# Side-chain swaps in a nanobody against a response regulator receiver protein

The target was a response regulator receiver protein from the Parcubacteria group.

Target sequence: MMKKILIVEDEQSLLKLLELNFKSSGYEVFKAINGEEAFAVAMREQPNLILLDILLPGESGINVLERLKKNEKTKAIPVVMLTNFNEPERIEQARKKGAVDYLVKSSNDPSTVLEKVKKYLEEE

Starting nanobody, numbered sequentially along the chain: EVQLLESGGGEVQPGGSLRLSCAASGFTVSDAIMSWYRQAPGKQREWVSVIYDNGETNYAESVKGRFTISRDNAKNTLYLQMSSLRAEDTAVYYCVRIEVVREGRSSTVEKYWGQGTLVTVKP

Co-folded model of the target and the binder:
Amino acid sequence: MMKKILIVEDEQSLLKLLELNFKSSGYEVFKAINGEEAFAVAMREQPNLILLDILLPGESGINVLERLKKNEKTKAIPVVMLTNFNEPERIEQARKKGAVDYLVKSSNDPSTVLEKVKKYLEEE
Amino acid sequence: EVQLLESGGGEVQPGGSLRLSCAASGFTVSDAIMSWYRQAPGKQREWVSVIYDNGETNYAESVKGRFTISRDNAKNTLYLQMSSLRAEDTAVYYCVRIEVVREGRSSTVEKYWGQGTLVTVKP
Repeated sequence: MMKKILIVEDEQSLLKLLELNFKSSGYEVFKAINGEEAFAVAMREQPNLILLDILLPGESGINVLERLKKNEKTKAIPVVMLTNFNEPERIEQARKKGAVDYLVKSSNDPSTVLEKVKKYLEEE
Repeated sequence: EVQLLESGGGEVQPGGSLRLSCAASGFTVSDAIMSWYRQAPGKQREWVSVIYDNGETNYAESVKGRFTISRDNAKNTLYLQMSSLRAEDTAVYYCVRIEVVREGRSSTVEKYWGQGTLVTVKP
């Protein structure tokens, strides 16, 4: 059964690189560029993992995370935060809101991101 | 052919109310994910509210408690009830249909936009 990943990222070149890496490893990839799209896709497609950028146009990724974890249809989906920030305060905020992991973009290229999050896709 | 026609915009005083309508054709509103976006002068389009096909709703923090999204399935029409309006709510408001379009092992979100209706809240 093909595992589904939702990538929530508004920067198009990074979104394409992440998509290519996950597709080449056999995943079905859903894409969203803001929180409204992310929640719509999550509700309709029920991905097995969500990669969620904290900095999104309009609604912050932390708020999107909170909404995902409050909804009965989406709260069980593991969420990994992907962001430019490397601040302990933001990491703790994401953990308290229910993220299972937090990856800083400058420290994790797309292939490294894939490698680090595979465990959340394979544990099922 | 998908068509979305907004109406109900106009000038209003601060604290006032307006109800926007979006008449839809080419699809059934109750089977779709429907949304309102707005664009203030000189700013990017921003999300305002959504109603999902299962009837669940959500709102941007800036409008929560003041705006209500709804639909009338018999009229195939989406609504946005706006109250306690403020100067910062001045914008062109767009009715949007959201569709997840699959292409192989990949997908994108596609949006179908109406022409917009102008809401002006006087300072």

Every structure and binding outcome described here was predicted computationally rather than measured.

## 1. Arg102 to Leu

Swapping Arg102 to Leu in the binder's CDR3 greatly reduced predicted binding, so the starting design remained the reference. The arginine had formed salt bridges with target Glu28 and Glu45 and rested against Phe30, although it lay near the like-charged Lys4. The mutant could not be placed reliably, plausibly because leucine offered the glutamates no countercharge.

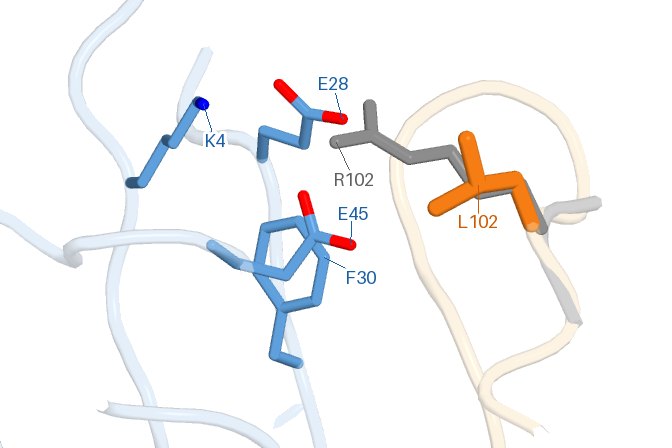
Arg102 to Leu beside target Lys4, Glu28, Phe30 and Glu45, with the old side chain gray, the new one orange and target residues blue. Throughout, dashed lines are the polar contacts of just the one model drawn; the text counts only contacts that most of the models share.

## 2. Glu56 to Arg

Glu56 to Arg, in CDR2, gave a far poorer predicted binder and was dropped. The glutamate had hydrogen-bonded to target Asn71. No dependable complex emerged, but repulsion from the target's nearby Arg67 and Lys70 was a possible cause.

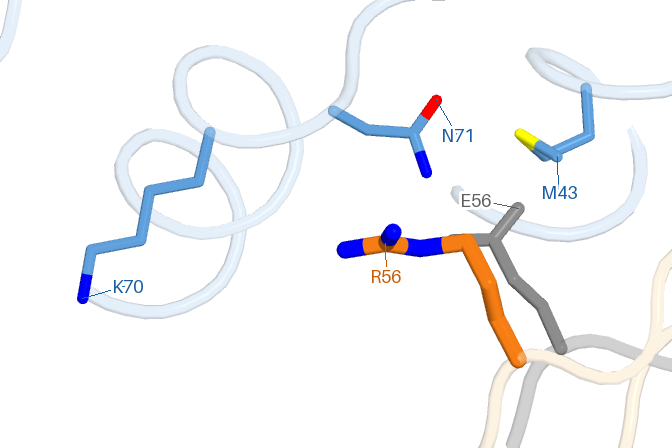
Glu56 to Arg, with target Met43, Lys70 and Asn71.

## 3. Tyr52 to Leu, Asn58 to Ser and Arg105 to Val

The mutant combining Tyr52 to Leu, Asn58 to Ser and Arg105 to Val came out far behind in the prediction. In the reference's CDR2, Tyr52 lay against target Phe39 and Ala40, and Asn58 against target Arg67. Arg105 in CDR3 touched target Met2 and hydrogen-bonded to the backbone at Lys23 and Val29. All three side chains became shorter, but the binding mode was unresolved and no single swap could be blamed.

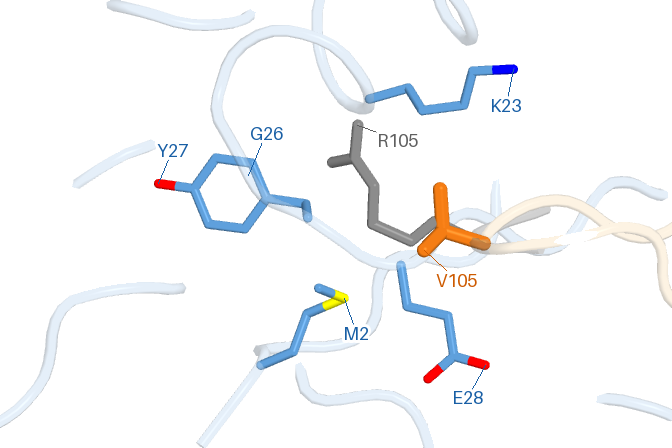
Arg105 to Val, with target Met2, Lys23, Gly26, Tyr27 and Glu28.

## 4. Asp53 to Ile and Arg105 to Lys

Together, Asp53 to Ile and Arg105 to Lys were expected to reduce affinity sharply, and neither was kept. Isoleucine could not reproduce the salt bridge from CDR2's Asp53 to target Arg44, while lysine retained Arg105's charge but had fewer hydrogen-bond donors. Either change might explain why the mutant found no convincing position on the target.

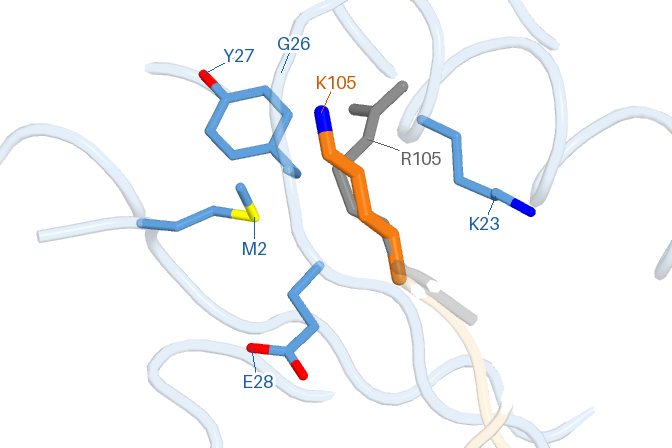
Arg105 to Lys, with target Met2, Lys23, Gly26, Tyr27 and Glu28.

## 5. Val50 to Asn, Glu56 to Asn and Ser106 to Leu

Predicted binding fell steeply with Val50 to Asn, Glu56 to Asn and Ser106 to Leu, leaving the reference unchanged. In CDR2, Val50 had contacted target Glu36, and Glu56 target Asn71. Ser106 in CDR3 had touched target Lys23 and hydrogen-bonded to Glu19, which a leucine side chain cannot do. The modelled complex was uncertain, and the swaps' effects could not be separated.

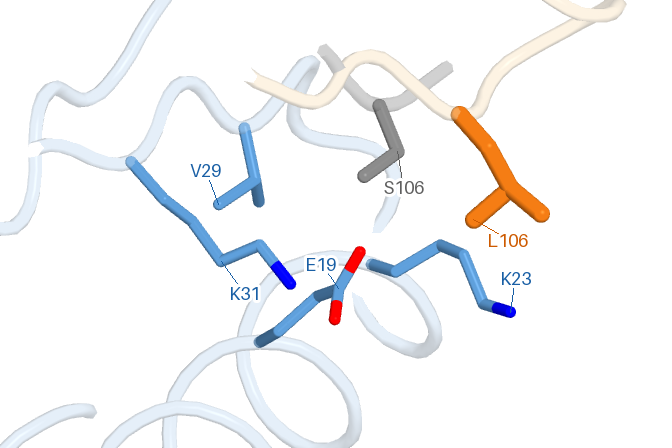
Ser106 to Leu, with target Glu19, Lys23, Val29 and Lys31.

## 6. Asn54 to Tyr and Val100 to Ile

Asn54 to Tyr in CDR2 and Val100 to Ile in CDR3 improved predicted binding, and this mutant became the reference. Both old residues had only grazed the target. Tyr54 now lay against target Met43, and Ile100 against target Ala40, Val41 and Arg44, suggesting that one or both larger side chains filled spare room. Binder Trp47 also gained a hydrogen bond to target Glu36, and binder Glu56 exchanged its bond to Asn71 for a salt bridge with target Arg67.

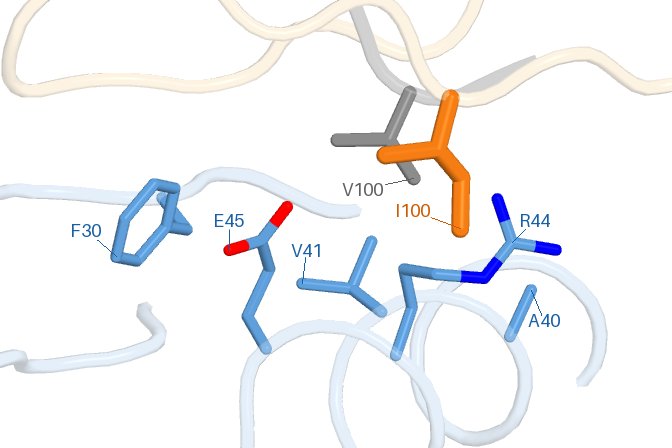
Val100 to Ile, with target Phe30, Ala40, Val41, Arg44 and Glu45.

## 7. Tyr52 to Arg, Asn58 to Phe and Arg102 to Ala

Combining Tyr52 to Arg, Asn58 to Phe and Arg102 to Ala made a much poorer predicted binder than the new reference. The swaps removed side chains that had, respectively, hydrogen-bonded to the target's Glu36 backbone, hydrogen-bonded to its Glu59, and paired with its Glu28 and Glu45. These losses probably contributed to the lack of a trustworthy complex.

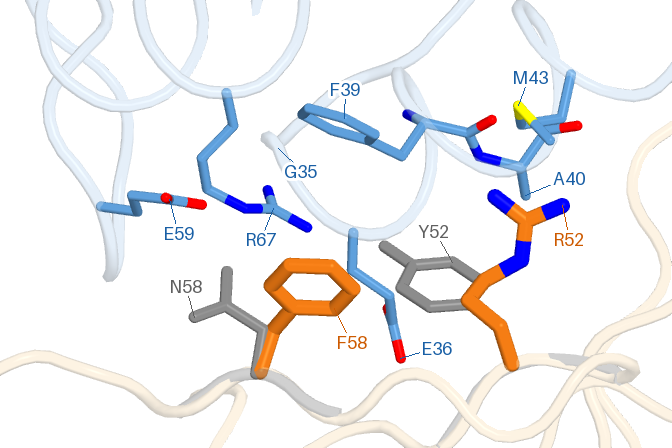
Tyr52 to Arg and Asn58 to Phe, laid onto the earlier design's pose near target Glu36, Phe39, Ala40, Glu59 and Arg67.

## 8. Ser35 to Asp and Arg105 to Asn

With Ser35 to Asp and Arg105 to Asn, the mutant fell far behind in the prediction and was set aside. In the reference, CDR1's Ser35 hydrogen-bonded to target Glu36, and Arg105 rested on target Met2 and Glu28. Aspartate may have repelled Glu36, and asparagine may have lacked reach, but the mutant's placement was too uncertain to tell.

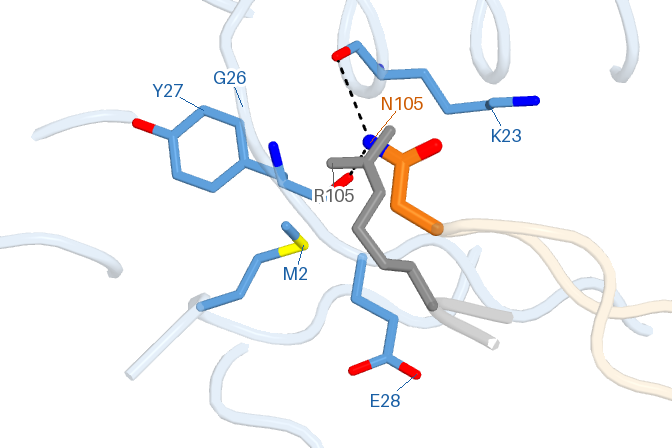
Arg105 to Asn, with target Met2, Lys23, Gly26, Tyr27 and Glu28.

## 9. Ile98 to Leu

Ile98 to Leu, in CDR3, was expected to enhance affinity and was carried forward. Both isomers packed against target Glu36, and binder Trp47 lost its hydrogen bond to that residue. The contacts did not explain the gain.

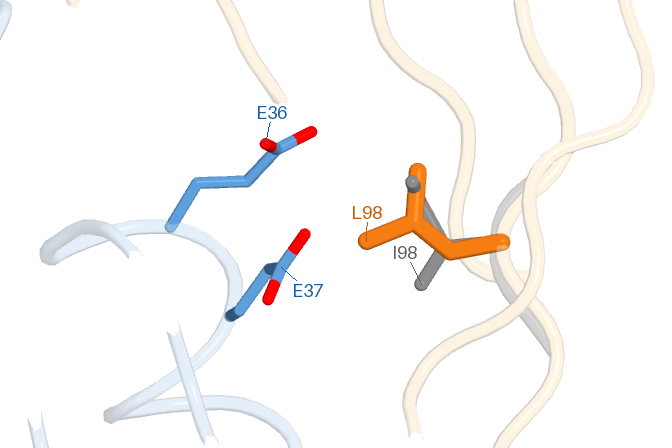
Ile98 to Leu, with target Glu36 and Glu37.

## 10. Tyr52 to His

Predicted binding was reduced by Tyr52 to His, so tyrosine stayed. Histidine still met target Phe39 and Ala40 but lacked the hydrogen bond to the Glu36 backbone, perhaps because its smaller ring could not reach. Among other shifts, binder Glu56 traded its salt bridge with target Arg67 for a hydrogen bond to Asn71.

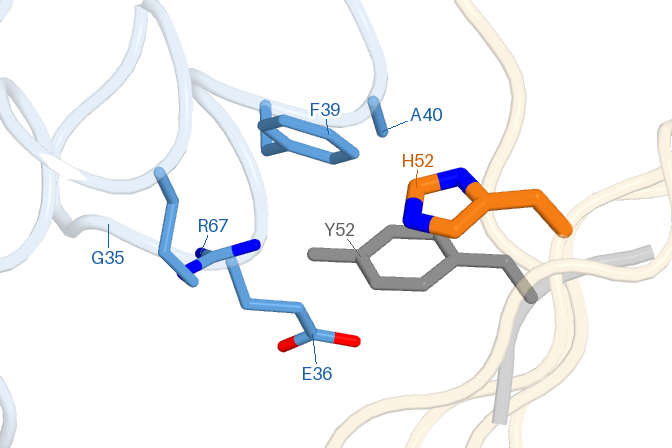
Tyr52 to His, with target Gly35, Glu36, Phe39, Ala40 and Arg67.

## 11. Tyr52 to Trp

Tyr52 to Trp produced a far poorer predicted binder than the reference, with no well-defined complex. The bulkier indole may not have fitted against target Phe39 and Ala40, and it had no hydroxyl to offer the Glu36 backbone. An aromatic ring alone seemed insufficient here.

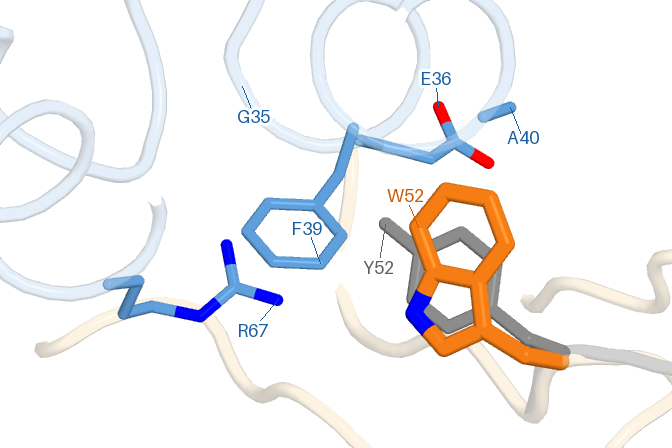
Tyr52 to Trp, laid onto the earlier design's pose near target Gly35, Glu36, Phe39, Ala40 and Arg67.

## 12. Val50 to His

Swapping Val50 to His strongly reduced predicted binding, and valine was retained. Histidine still contacted target Glu36, but hydrogen bonds from binder Ser35 to Glu36 and from binder Tyr37 to target Asn34 disappeared, as did binder Trp47's contact with target Gly58. The larger ring probably crowded this region.

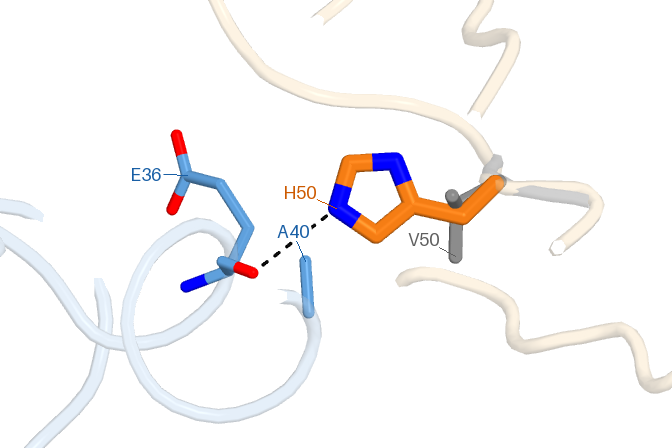
Val50 to His beside target Glu36 and Ala40, with the old binder laid onto the new pose.

## 13. Ser106 to Lys and Ser107 to Tyr

The CDR3 pair Ser106 to Lys and Ser107 to Tyr came out far behind the reference in the prediction. Ser106 had hydrogen-bonded to target Glu19, while Ser107 had touched target Phe30 and paired backbone to backbone with Val29. So close an approach may have left little room for large side chains, though the mutant yielded no reliable geometry.

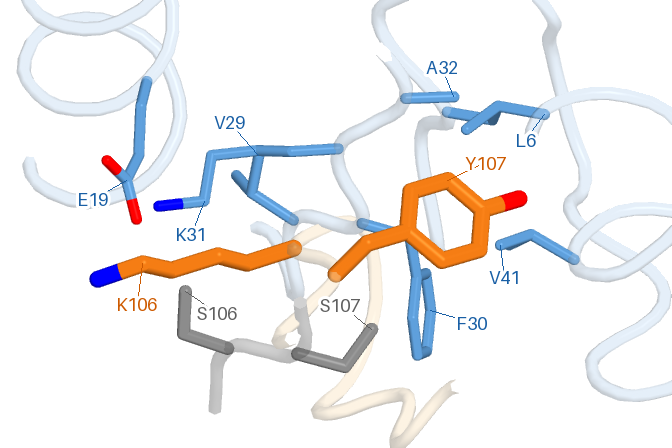
Ser106 to Lys and Ser107 to Tyr, laid onto the earlier design's pose near target Glu19, Val29, Phe30 and Lys31.

## 14. Tyr54 to Pro, Glu56 to Asn and Lys111 to Arg

Tyr54 to Pro, Glu56 to Asn and Lys111 to Arg together came out ahead in the prediction, giving a new reference. In CDR3, Lys111 had paired with target Glu37, whereas arginine's broader charged group bridged both Glu36 and Glu37. Pro54 gave up the contact with target Met43, and Asn56 lost the salt bridge to target Arg67.

Elsewhere, binder Asp53 gained a salt bridge with target Lys73, the binder's Asp31 backbone bonded to target Arg44, and binder Ile100 reached target Phe30. The gains apparently outweighed the losses, although no swap was tested alone.

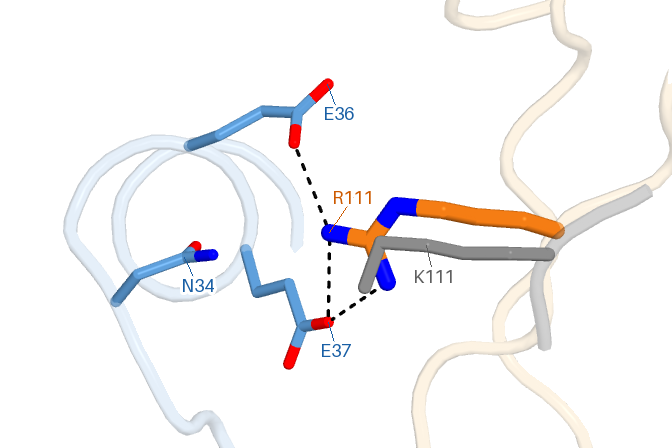
Lys111 to Arg, with target Asn34, Glu36 and Glu37.

## 15. Arg102 to Leu

Applied to this reference, Arg102 to Leu reduced predicted binding, less severely than in the starting design, and was discarded. This time the complex could be modelled: leucine kept the contact with target Phe30 but lost the salt bridges to Glu28 and Glu45. Packing therefore seemed unable to replace the charge.

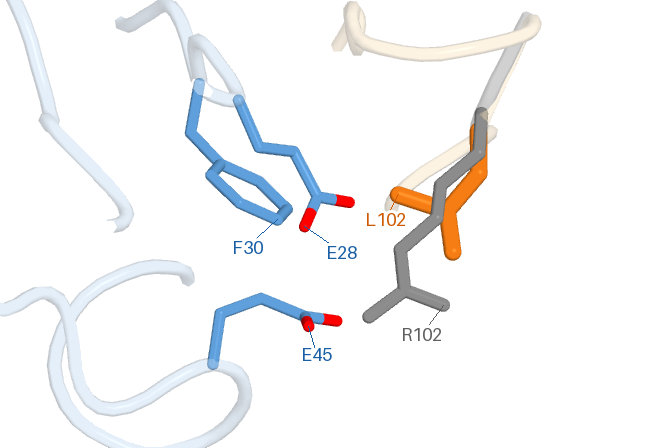
Arg102 to Leu, with target Glu28, Phe30 and Glu45.

## 16. Ser107 to Leu

A large drop in affinity was expected from Ser107 to Leu, so serine remained. Leucine preserved the backbone bonds to target Val29 and Lys31 and touched Glu45 as well as Phe30. However, binder Ile100 and Arg102 both lost contact with Phe30, suggesting that the added bulk displaced them.

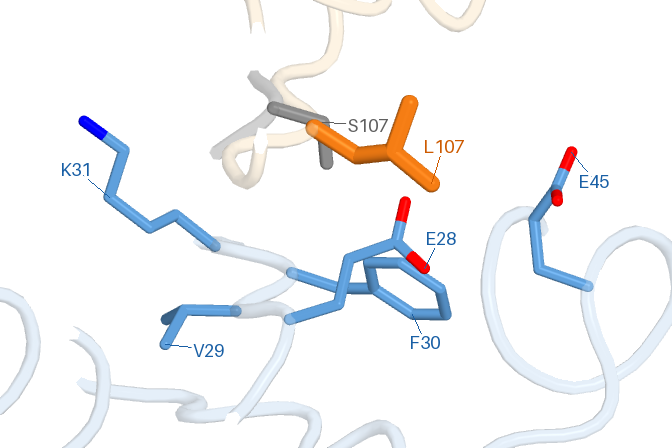
Ser107 to Leu, with target Glu28, Val29, Phe30, Lys31 and Glu45.

## 17. Val109 to Arg

Val109 to Arg, in CDR3, made a much poorer predicted binder and was not adopted. Valine had sat against target Glu37. Despite its complementary charge, arginine gave no credible complex, possibly because it was too long for the space.

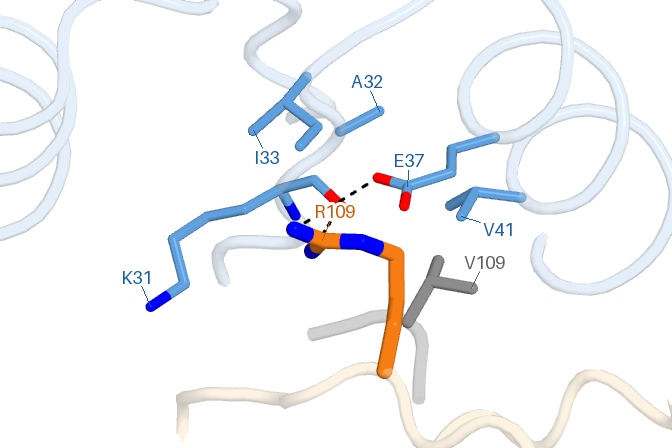
Val109 to Arg, with target Lys31, Ala32, Ile33, Glu37 and Val41.

## The final design and the target's preferences

Mutant 14 was the best overall, a far better predicted binder than the start, with a confidently modelled interface. Its net swaps were Asn54 to Pro, Glu56 to Asn, Ile98 to Leu, Val100 to Ile and Lys111 to Arg.

Final sequence: EVQLLESGGGEVQPGGSLRLSCAASGFTVSDAIMSWYRQAPGKQREWVSVIYDPGNTNYAESVKGRFTISRDNAKNTLYLQMSSLRAEDTAVYYCVRLEIVREGRSSTVERYWGQGTLVTVKP

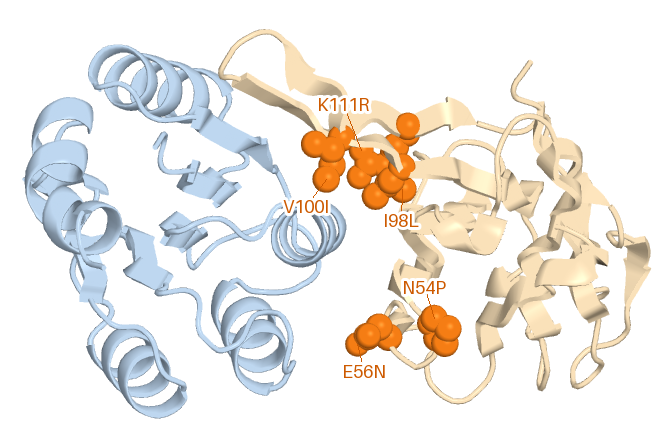
The final complex, with the target pale blue, the binder pale orange and side chains differing from the start as orange spheres.

The predictions favored a binder that surrounded target Glu36 with hydrogen bonds from Ser35 and Tyr37 and packing from Trp47, a compact Val50 and Leu98. Binder position 52 did best as tyrosine, which covered target Phe39 and Ala40 while bonding to the backbone. Binder Ile100 against target Phe30 and Val41, and binder Arg111 across target Glu36 and Glu37, were also favored, though only as parts of combined swaps.

Along the target's strand, the predictions favored a positive binder Arg102 facing Glu28 and the neighboring Glu45, backbone pairing through binder Arg105 and Ser107, and small serines at 106 and 107. They disfavored removing the charge at binder position 102, placing arginine at 56, and adding bulk at 50, 52, 107 or 109.